Variants of a minibinder against hydrogenase maturation factor HypA

The target is hydrogenase maturation factor HypA from Gammaproteobacteria.

Target sequence: MHEMSLAMSAIDLVVEEAARQGFAKVTGVWLEVGRFSCVEADTIAFCFEAAARGTAAEGAALHFEHKAAEAWCYDCARTVTLEERGQPCPHCGGFKLRVAQGDSLRVTNIEVA

Starting binder sequence: QPEKRIQLVIPFKKVIDENGEEVLQTTEAYVVDENGNEEDLEFKNRHLTDEEALDRIKGTGYKRQ

The predicted pose of the binder on its target:
Amino acid sequence: MHEMSLAMSAIDLVVEEAARQGFAKVTGVWLEVGRFSCVEADTIAFCFEAAARGTAAEGAALHFEHKAAEAWCYDCARTVTLEERGQPCPHCGGFKLRVAQGDSLRVTNIEVA
Amino acid sequence: QPEKRIQLVIPFKKVIDENGEEVLQTTEAYVVDENGNEEDLEFKNRHLTDEEALDRIKGTGYKRQ
């Protein structure tokens, strides 16, 4: 239910912005899937497709793009790429890591007509 | 009207709700104009309640199995 509620709120935003800029339809939506987001693309696609029915976004193509997880390492003062949550810093072996990117799902672009 | 790509950013982030459960929310939606300026949309982006989402699903013809 929360994923559907979120998708409906996002579709309202998408449709509203398209209309504000003078366009009648949303034909594409780009979704960035972070390495650490823990969301299933099929679940999100279902929710977005259902939320778009009866709106200017009905039938919009969904585009999924992957985003690497990046973290700041306080032990060596570097930004590092992580493959798995909980791993040590690949540069210095430290564990004081703050994930800065790649831990979320994002709409990043829409296509309108 | 010609086709256009709009940079509209809607992040979905995990938060802990008042019941201690992990849920996804949008918190910082914005659009980027042709000059790179960001315009926040957050106040218009409140989540539908579960009741509101259920009501809208019924209106789309979706049926729970």

All structures and binding outcomes described here are computational predictions, and none has been measured.

As far as binding the target goes, combining K4R, Q7D and L24S in the starting binder is predicted to be strongly detrimental. Originally, binder K4 rests against target F23, binder Q7 grazes target T108 and N109, and binder L24 covers target L6. The variant cannot be placed reliably, so the cause is unresolved, although serine would offer little of leucine's nonpolar surface. The starting design remains the parent, the best design so far.

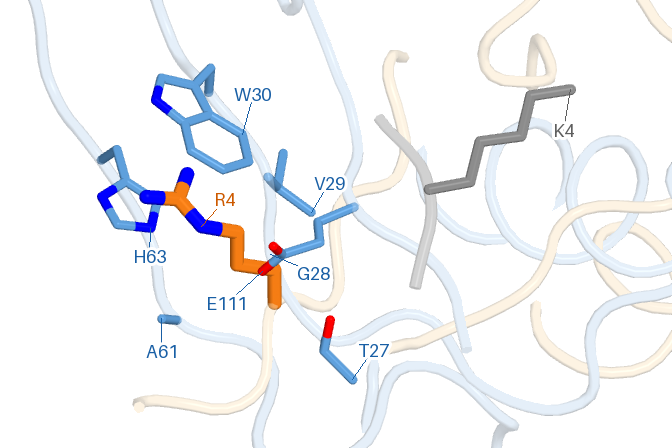
K4R laid onto the parent's pose near target W30 and E111, with the old side chain gray, the new one orange and target residues blue. Dashes in these pictures mark polar contacts in a single prediction; the discussion ignores those that don't recur across predictions.

If the binder undergoes Q25E, its complex with the target is expected to form about as readily. Neither side chain makes a lasting target contact from this position on the second strand, which may explain why the added charge matters little. The parent is kept.

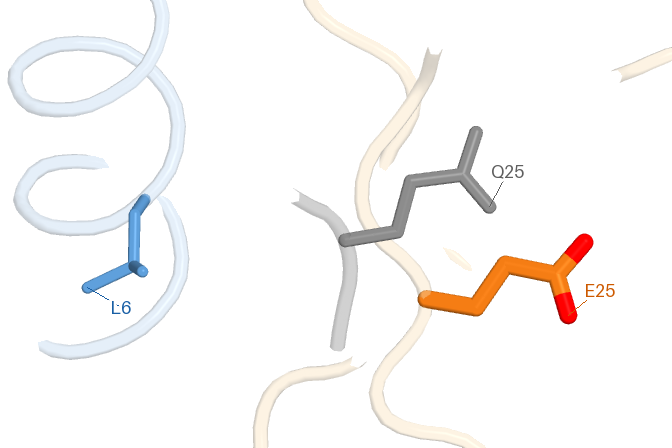
Q25E with target L6.

Grafting P2F onto the parent leaves its modelled grip on the target essentially unchanged. The proline skims target F23 and V112, whereas phenylalanine lies against target E111. Binder R5 gains a salt bridge to that glutamate, but binder L8 loses a backbone hydrogen bond to target N109. These changes may offset each other, and the mutation is not retained.

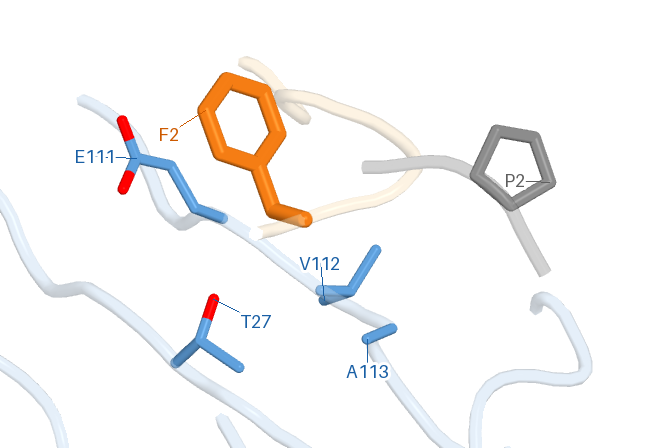
P2F near target T27, E111 and V112, with the parent laid onto the variant's pose.

Together, I10K, Q25E and L41F are predicted to be strongly affinity-reducing. In the parent, I10 on the first strand sits against target L13 and V107, while loop residue L41 only brushes target E17. No reliable pose emerges for the variant. Since Q25E alone is tolerated, a charge in the nonpolar site at position 10 is a plausible but unisolated cause. The parent stands.

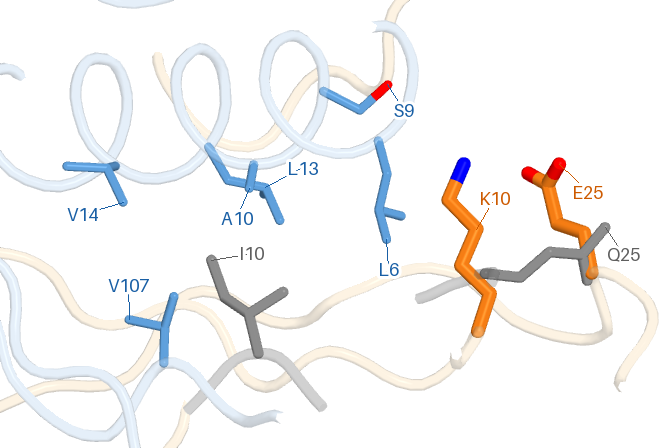
I10K and Q25E laid onto the parent's pose, with target L6, L13 and V107.

For target binding, P2K is computed to be neutral. Like proline, lysine only skirts the target near V112, suggesting that this terminal loop position contributes little. It is not adopted.

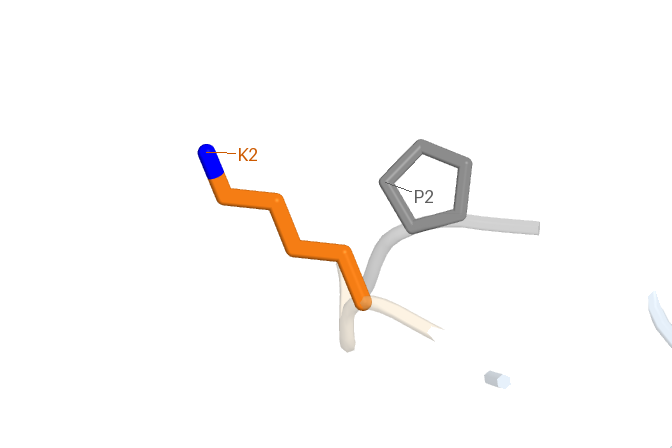
P2K, with no target residue close enough to be drawn.

With I10D, Y30W and R56Q, the complex is expected to form far less readily. Binder Y30 originally has a glancing contact with target R106, while R56 on the binder's helix touches target M8 and pairs with target D12. The variant has no dependable pose. A charge at position 10 is again suspect, though the other mutations could contribute, and all three are dropped.

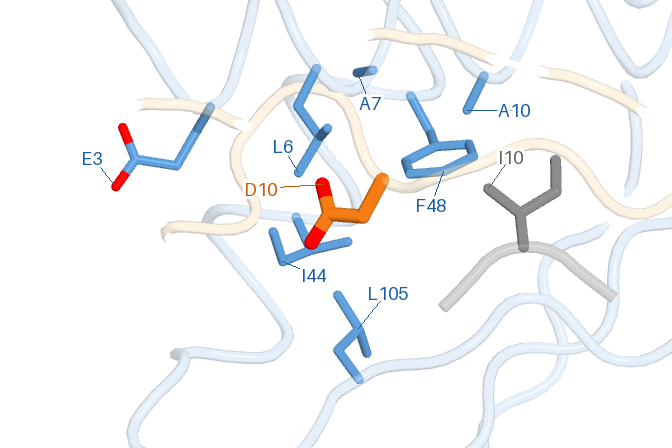
I10D laid onto the parent's pose, with target L6, A10 and L105.

Introducing K4V leaves the parent's predicted grip about the same. Valine preserves both the contact with target F23 and the backbone hydrogen bond to target V112, against which it also packs. The lysine's charge therefore seems dispensable here. The parent is unchanged.

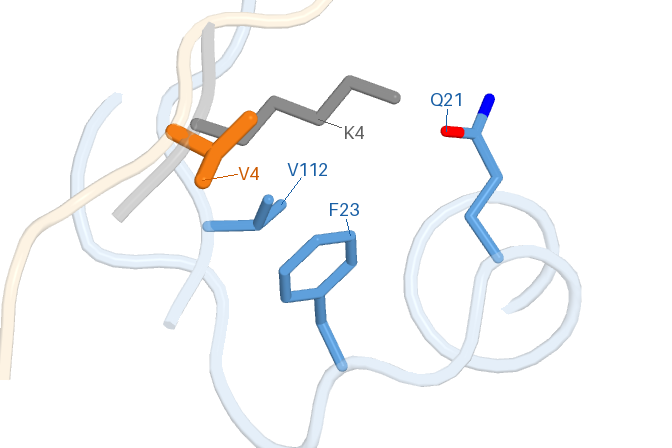
K4V with target Q21, F23 and V112.

The combination of I10V, R56M and Y62M is modelled as affinity-enhancing. Binder V10 keeps its packing and backbone pairing with target V107 but no longer reaches L13. Binder M56 gives up the salt bridge to target D12 and lies against target M4 and M8, while position 62 loses contact with target F46. A nonpolar residue may suit those target methionines better than arginine, though no mutation is isolated. This variant becomes the parent.

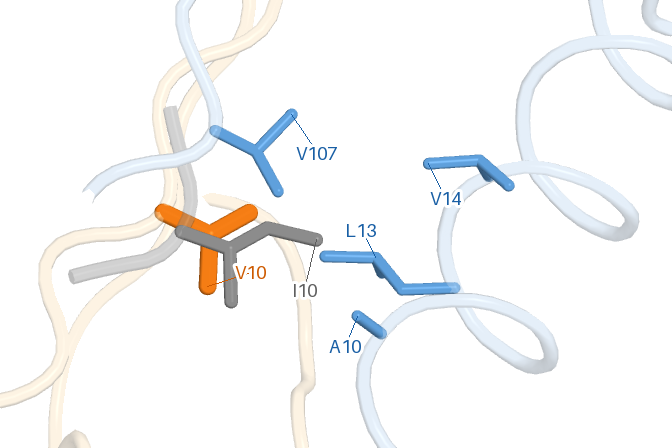
I10V with target A10, L13, V14 and V107.

As far as predicted binding goes, E3H is neutral. Histidine in the binder's terminal loop removes a negative charge beside target E111 and adds contact with target T27. The apparent repulsion thus seems to cost little, and the parent keeps its glutamate.

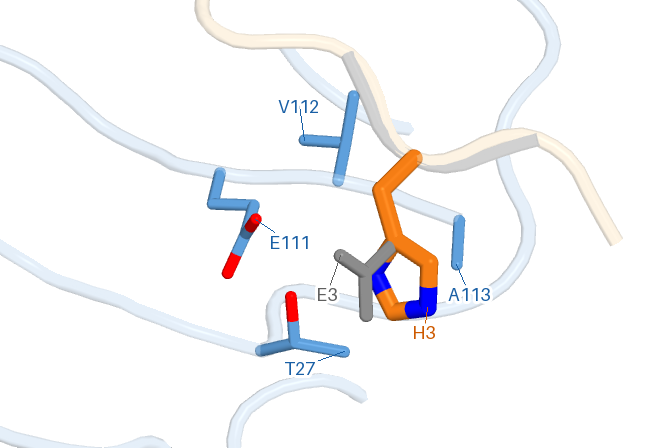
E3H with target T27 and E111.

If the binder undergoes R5K, F43K and I57V, the complex is expected to form less readily. Binder K5 still contacts target W30 and N109. However, loop position 43 loses its packing with target L13, and helix position 57 withdraws from target M1 and F46, only grazing M4. Lost nonpolar contact is a likely explanation, and the variant is set aside.

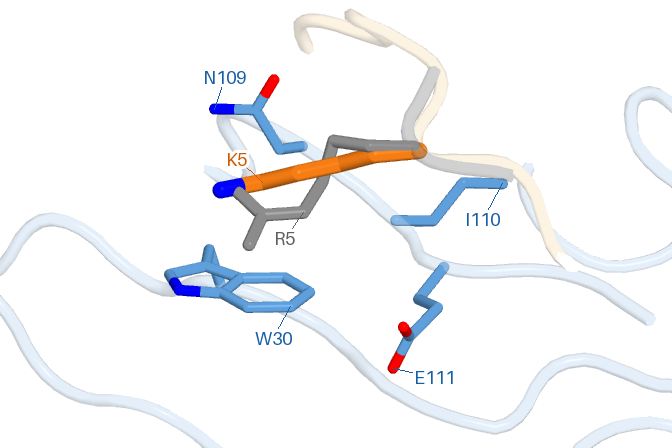
R5K with target W30, N109 and E111.

Grafting K13Q, L41K and I57L onto the parent leaves its computed grip largely unchanged. Binder position 13 loses contact with target S104. Binder K41 forms a salt bridge with target E17 but approaches the like-charged R20, and binder L57 adds target M4 to its contacts with M1 and F46. Gains and losses may balance, and the parent is retained.

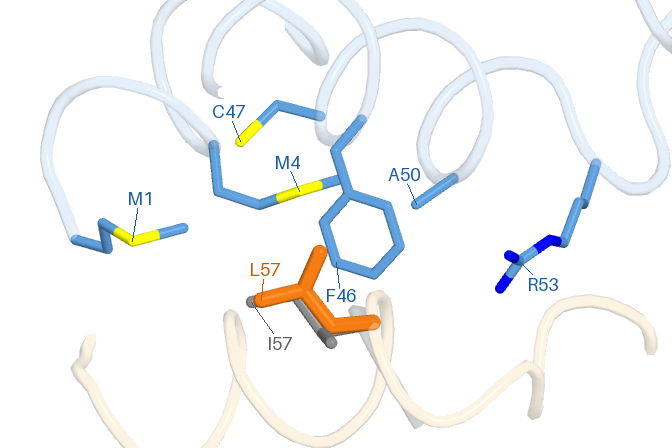
I57L with target M1, M4 and F46.

Jointly, K14Y, R46Y and M56F are predicted to be affinity-enhancing. Binder Y14 keeps contact with target C38 and adds a hydrogen bond to the backbone of target S37. Loop residue Y46 still covers target S5, M8 and S9, replacing a salt bridge to D12 with packing and a hydrogen bond. Binder F56 extends beyond target M4 and M8 to A51. The aromatic rings plausibly cover the surface more fully, though their separate contributions are unknown. All three are carried forward.

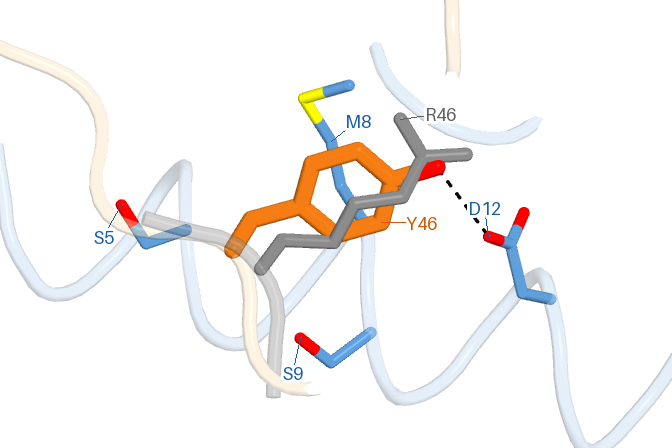
R46Y with target S5, M8, S9 and D12.

For binding the target, I6W is modelled as detrimental. Isoleucine on the first strand fits among target Q21, I110 and V112. Tryptophan keeps the backbone pairing but packs only against Q21, suggesting that it is too bulky for this nonpolar site. Isoleucine stays.

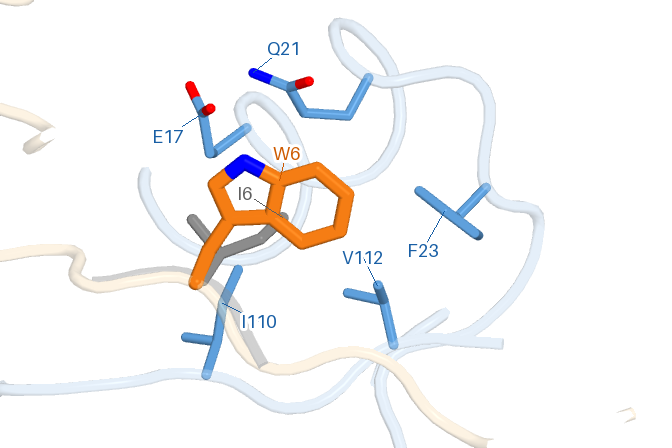
I6W with target Q21, I110 and V112.

With P2D, A29G and F43Y, the complex is predicted to form much less readily. Binder position 2 remains peripheral. Binder loop residues A29 and F43 both rest on target L13 in the parent, whereas glycine loses that contact and tyrosine scarcely makes it. Uncovering this leucine, perhaps with added flexibility from glycine, may account for the decline. None is kept.

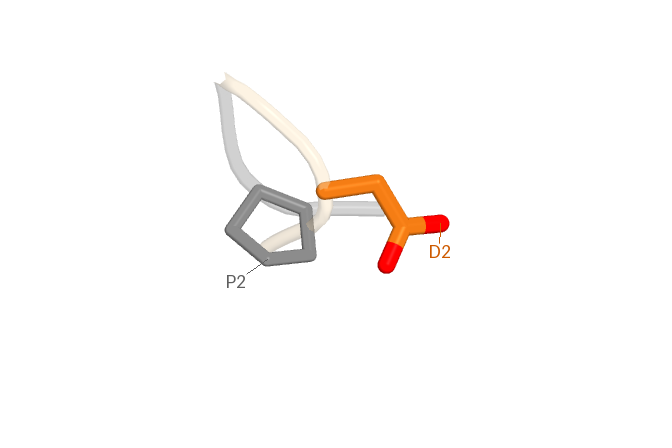
P2D, with no target residue near enough to appear.

Grafting Y14R onto the parent improves its modelled grip on the target. Arginine retains the hydrogen bond to the backbone of target S37, adds one to that of C38, and forms a salt bridge with target E3. Its long, positively charged side chain appears well matched to this group of acceptors. The variant becomes the parent.

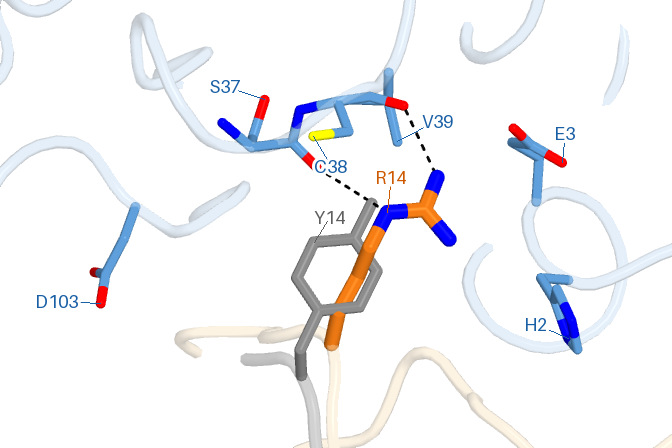
Y14R with target E3, S37 and C38.

V10W is computed to be strongly affinity-reducing. Valine packs against target L13 and V107, whereas tryptophan lies against S9, A10 and L13, keeping only the backbone pairing with V107. Nearby, binder L8 loses contact with target I110. The large ring probably disturbs the fit of the first strand, and valine is retained.

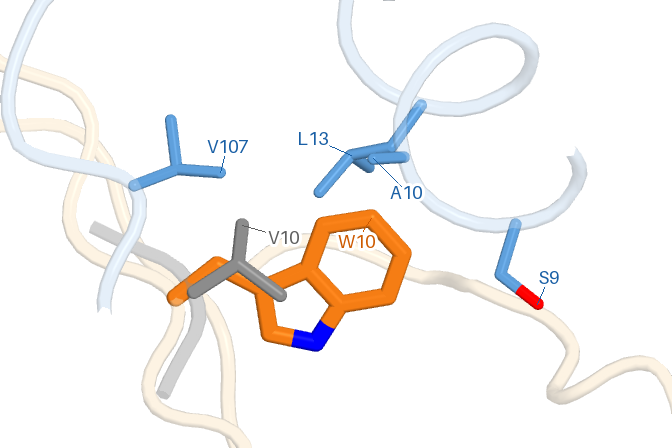
V10W with target S9, A10, L13 and V107.

In terms of predicted binding, K4G, V10I and Y46L together are highly detrimental. Glycine keeps the backbone bond to target V112 but loses Q21 and F23, and leucine gives up target S5 and D12. Isoleucine adds contact with target A10. The losses at binder positions 4 and 46 seem the likelier causes, though they cannot be separated. The parent stands.

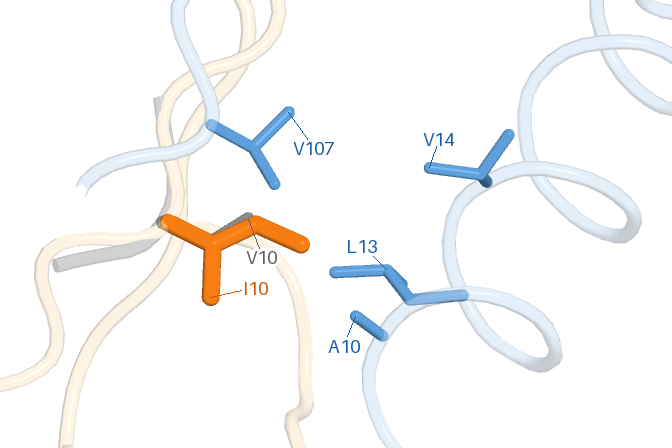
V10I with target A10, L13, V14 and V107.

If the binder undergoes K13L, the complex is expected to form less readily. In this parent, the first-strand lysine lies against target D103 and S104 and forms a salt bridge with D103. Leucine cannot pair with the acid and only brushes S104. That salt bridge was absent from the earlier parent, which may explain why the variant containing K13Q was tolerated. Lysine is kept.

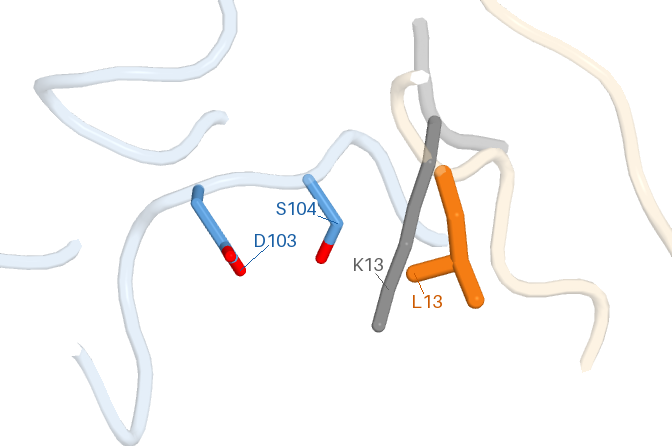
K13L with target D103 and S104.

Adding R5Q, E39Q and L48K to the parent greatly loosens its predicted grip. Binder Q5 stays on target W30 and trades contact with N109 for a hydrogen bond to E111. Binder Q39 loses the salt bridge to target R20, and loop position 48 leaves target M4 and S5, making only a backbone hydrogen bond to H2. Both lost charge pairing and lost packing could contribute. The variant is discarded.

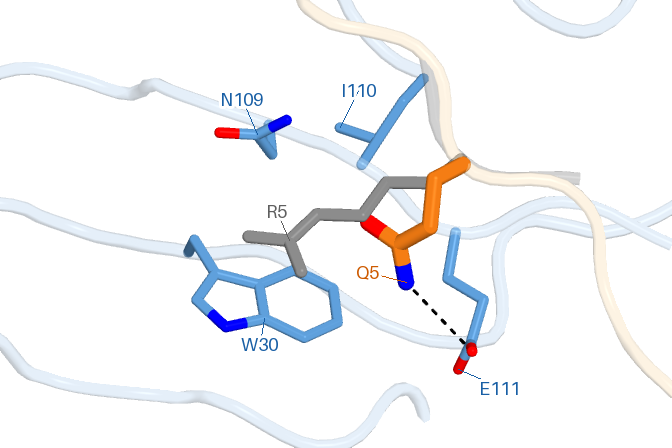
R5Q with target W30, N109 and E111.

The best design overall is the Y14R variant, which carries I10V, K14R, R46Y, R56F and Y62M relative to the start and is predicted to bind far better.

Final binder sequence: QPEKRIQLVVPFKRVIDENGEEVLQTTEAYVVDENGNEEDLEFKNYHLTDEEALDFIKGTGMKRQ

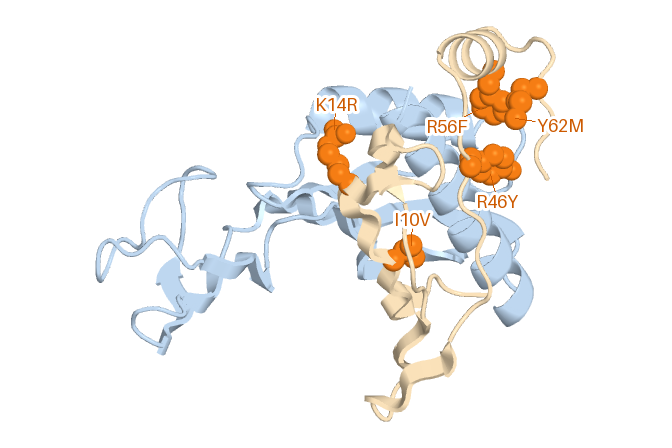
The final complex, with the target pale blue, the binder pale orange and side chains that differ from the start as orange spheres.

The predictions favor a binder whose first strand pairs, backbone to backbone, with target residues L105 to V112. Along it, binder I6, L8, V10 and F12 supply nonpolar packing, with moderately sized aliphatic side chains preferred at positions 6 and 10. Positive charges are favored at binder positions 13 and 14, facing target D103 and E3. Aromatic residues at binder positions 46 and 56 appear to suit the target helix around M8, although that evidence comes from combined mutations, as does the case for keeping binder L24, A29, E39, F43 and L48. Binder positions 2, 3 and 25 tolerate the single mutations tried, and position 4 accepts valine.

The predictions disfavor tryptophan at binder positions 6 and 10 and leucine at 13. Less directly, they argue against a charge at position 10, glycine at 4 or 29, and more polar replacements for the residues covering target M4, L6 and L13.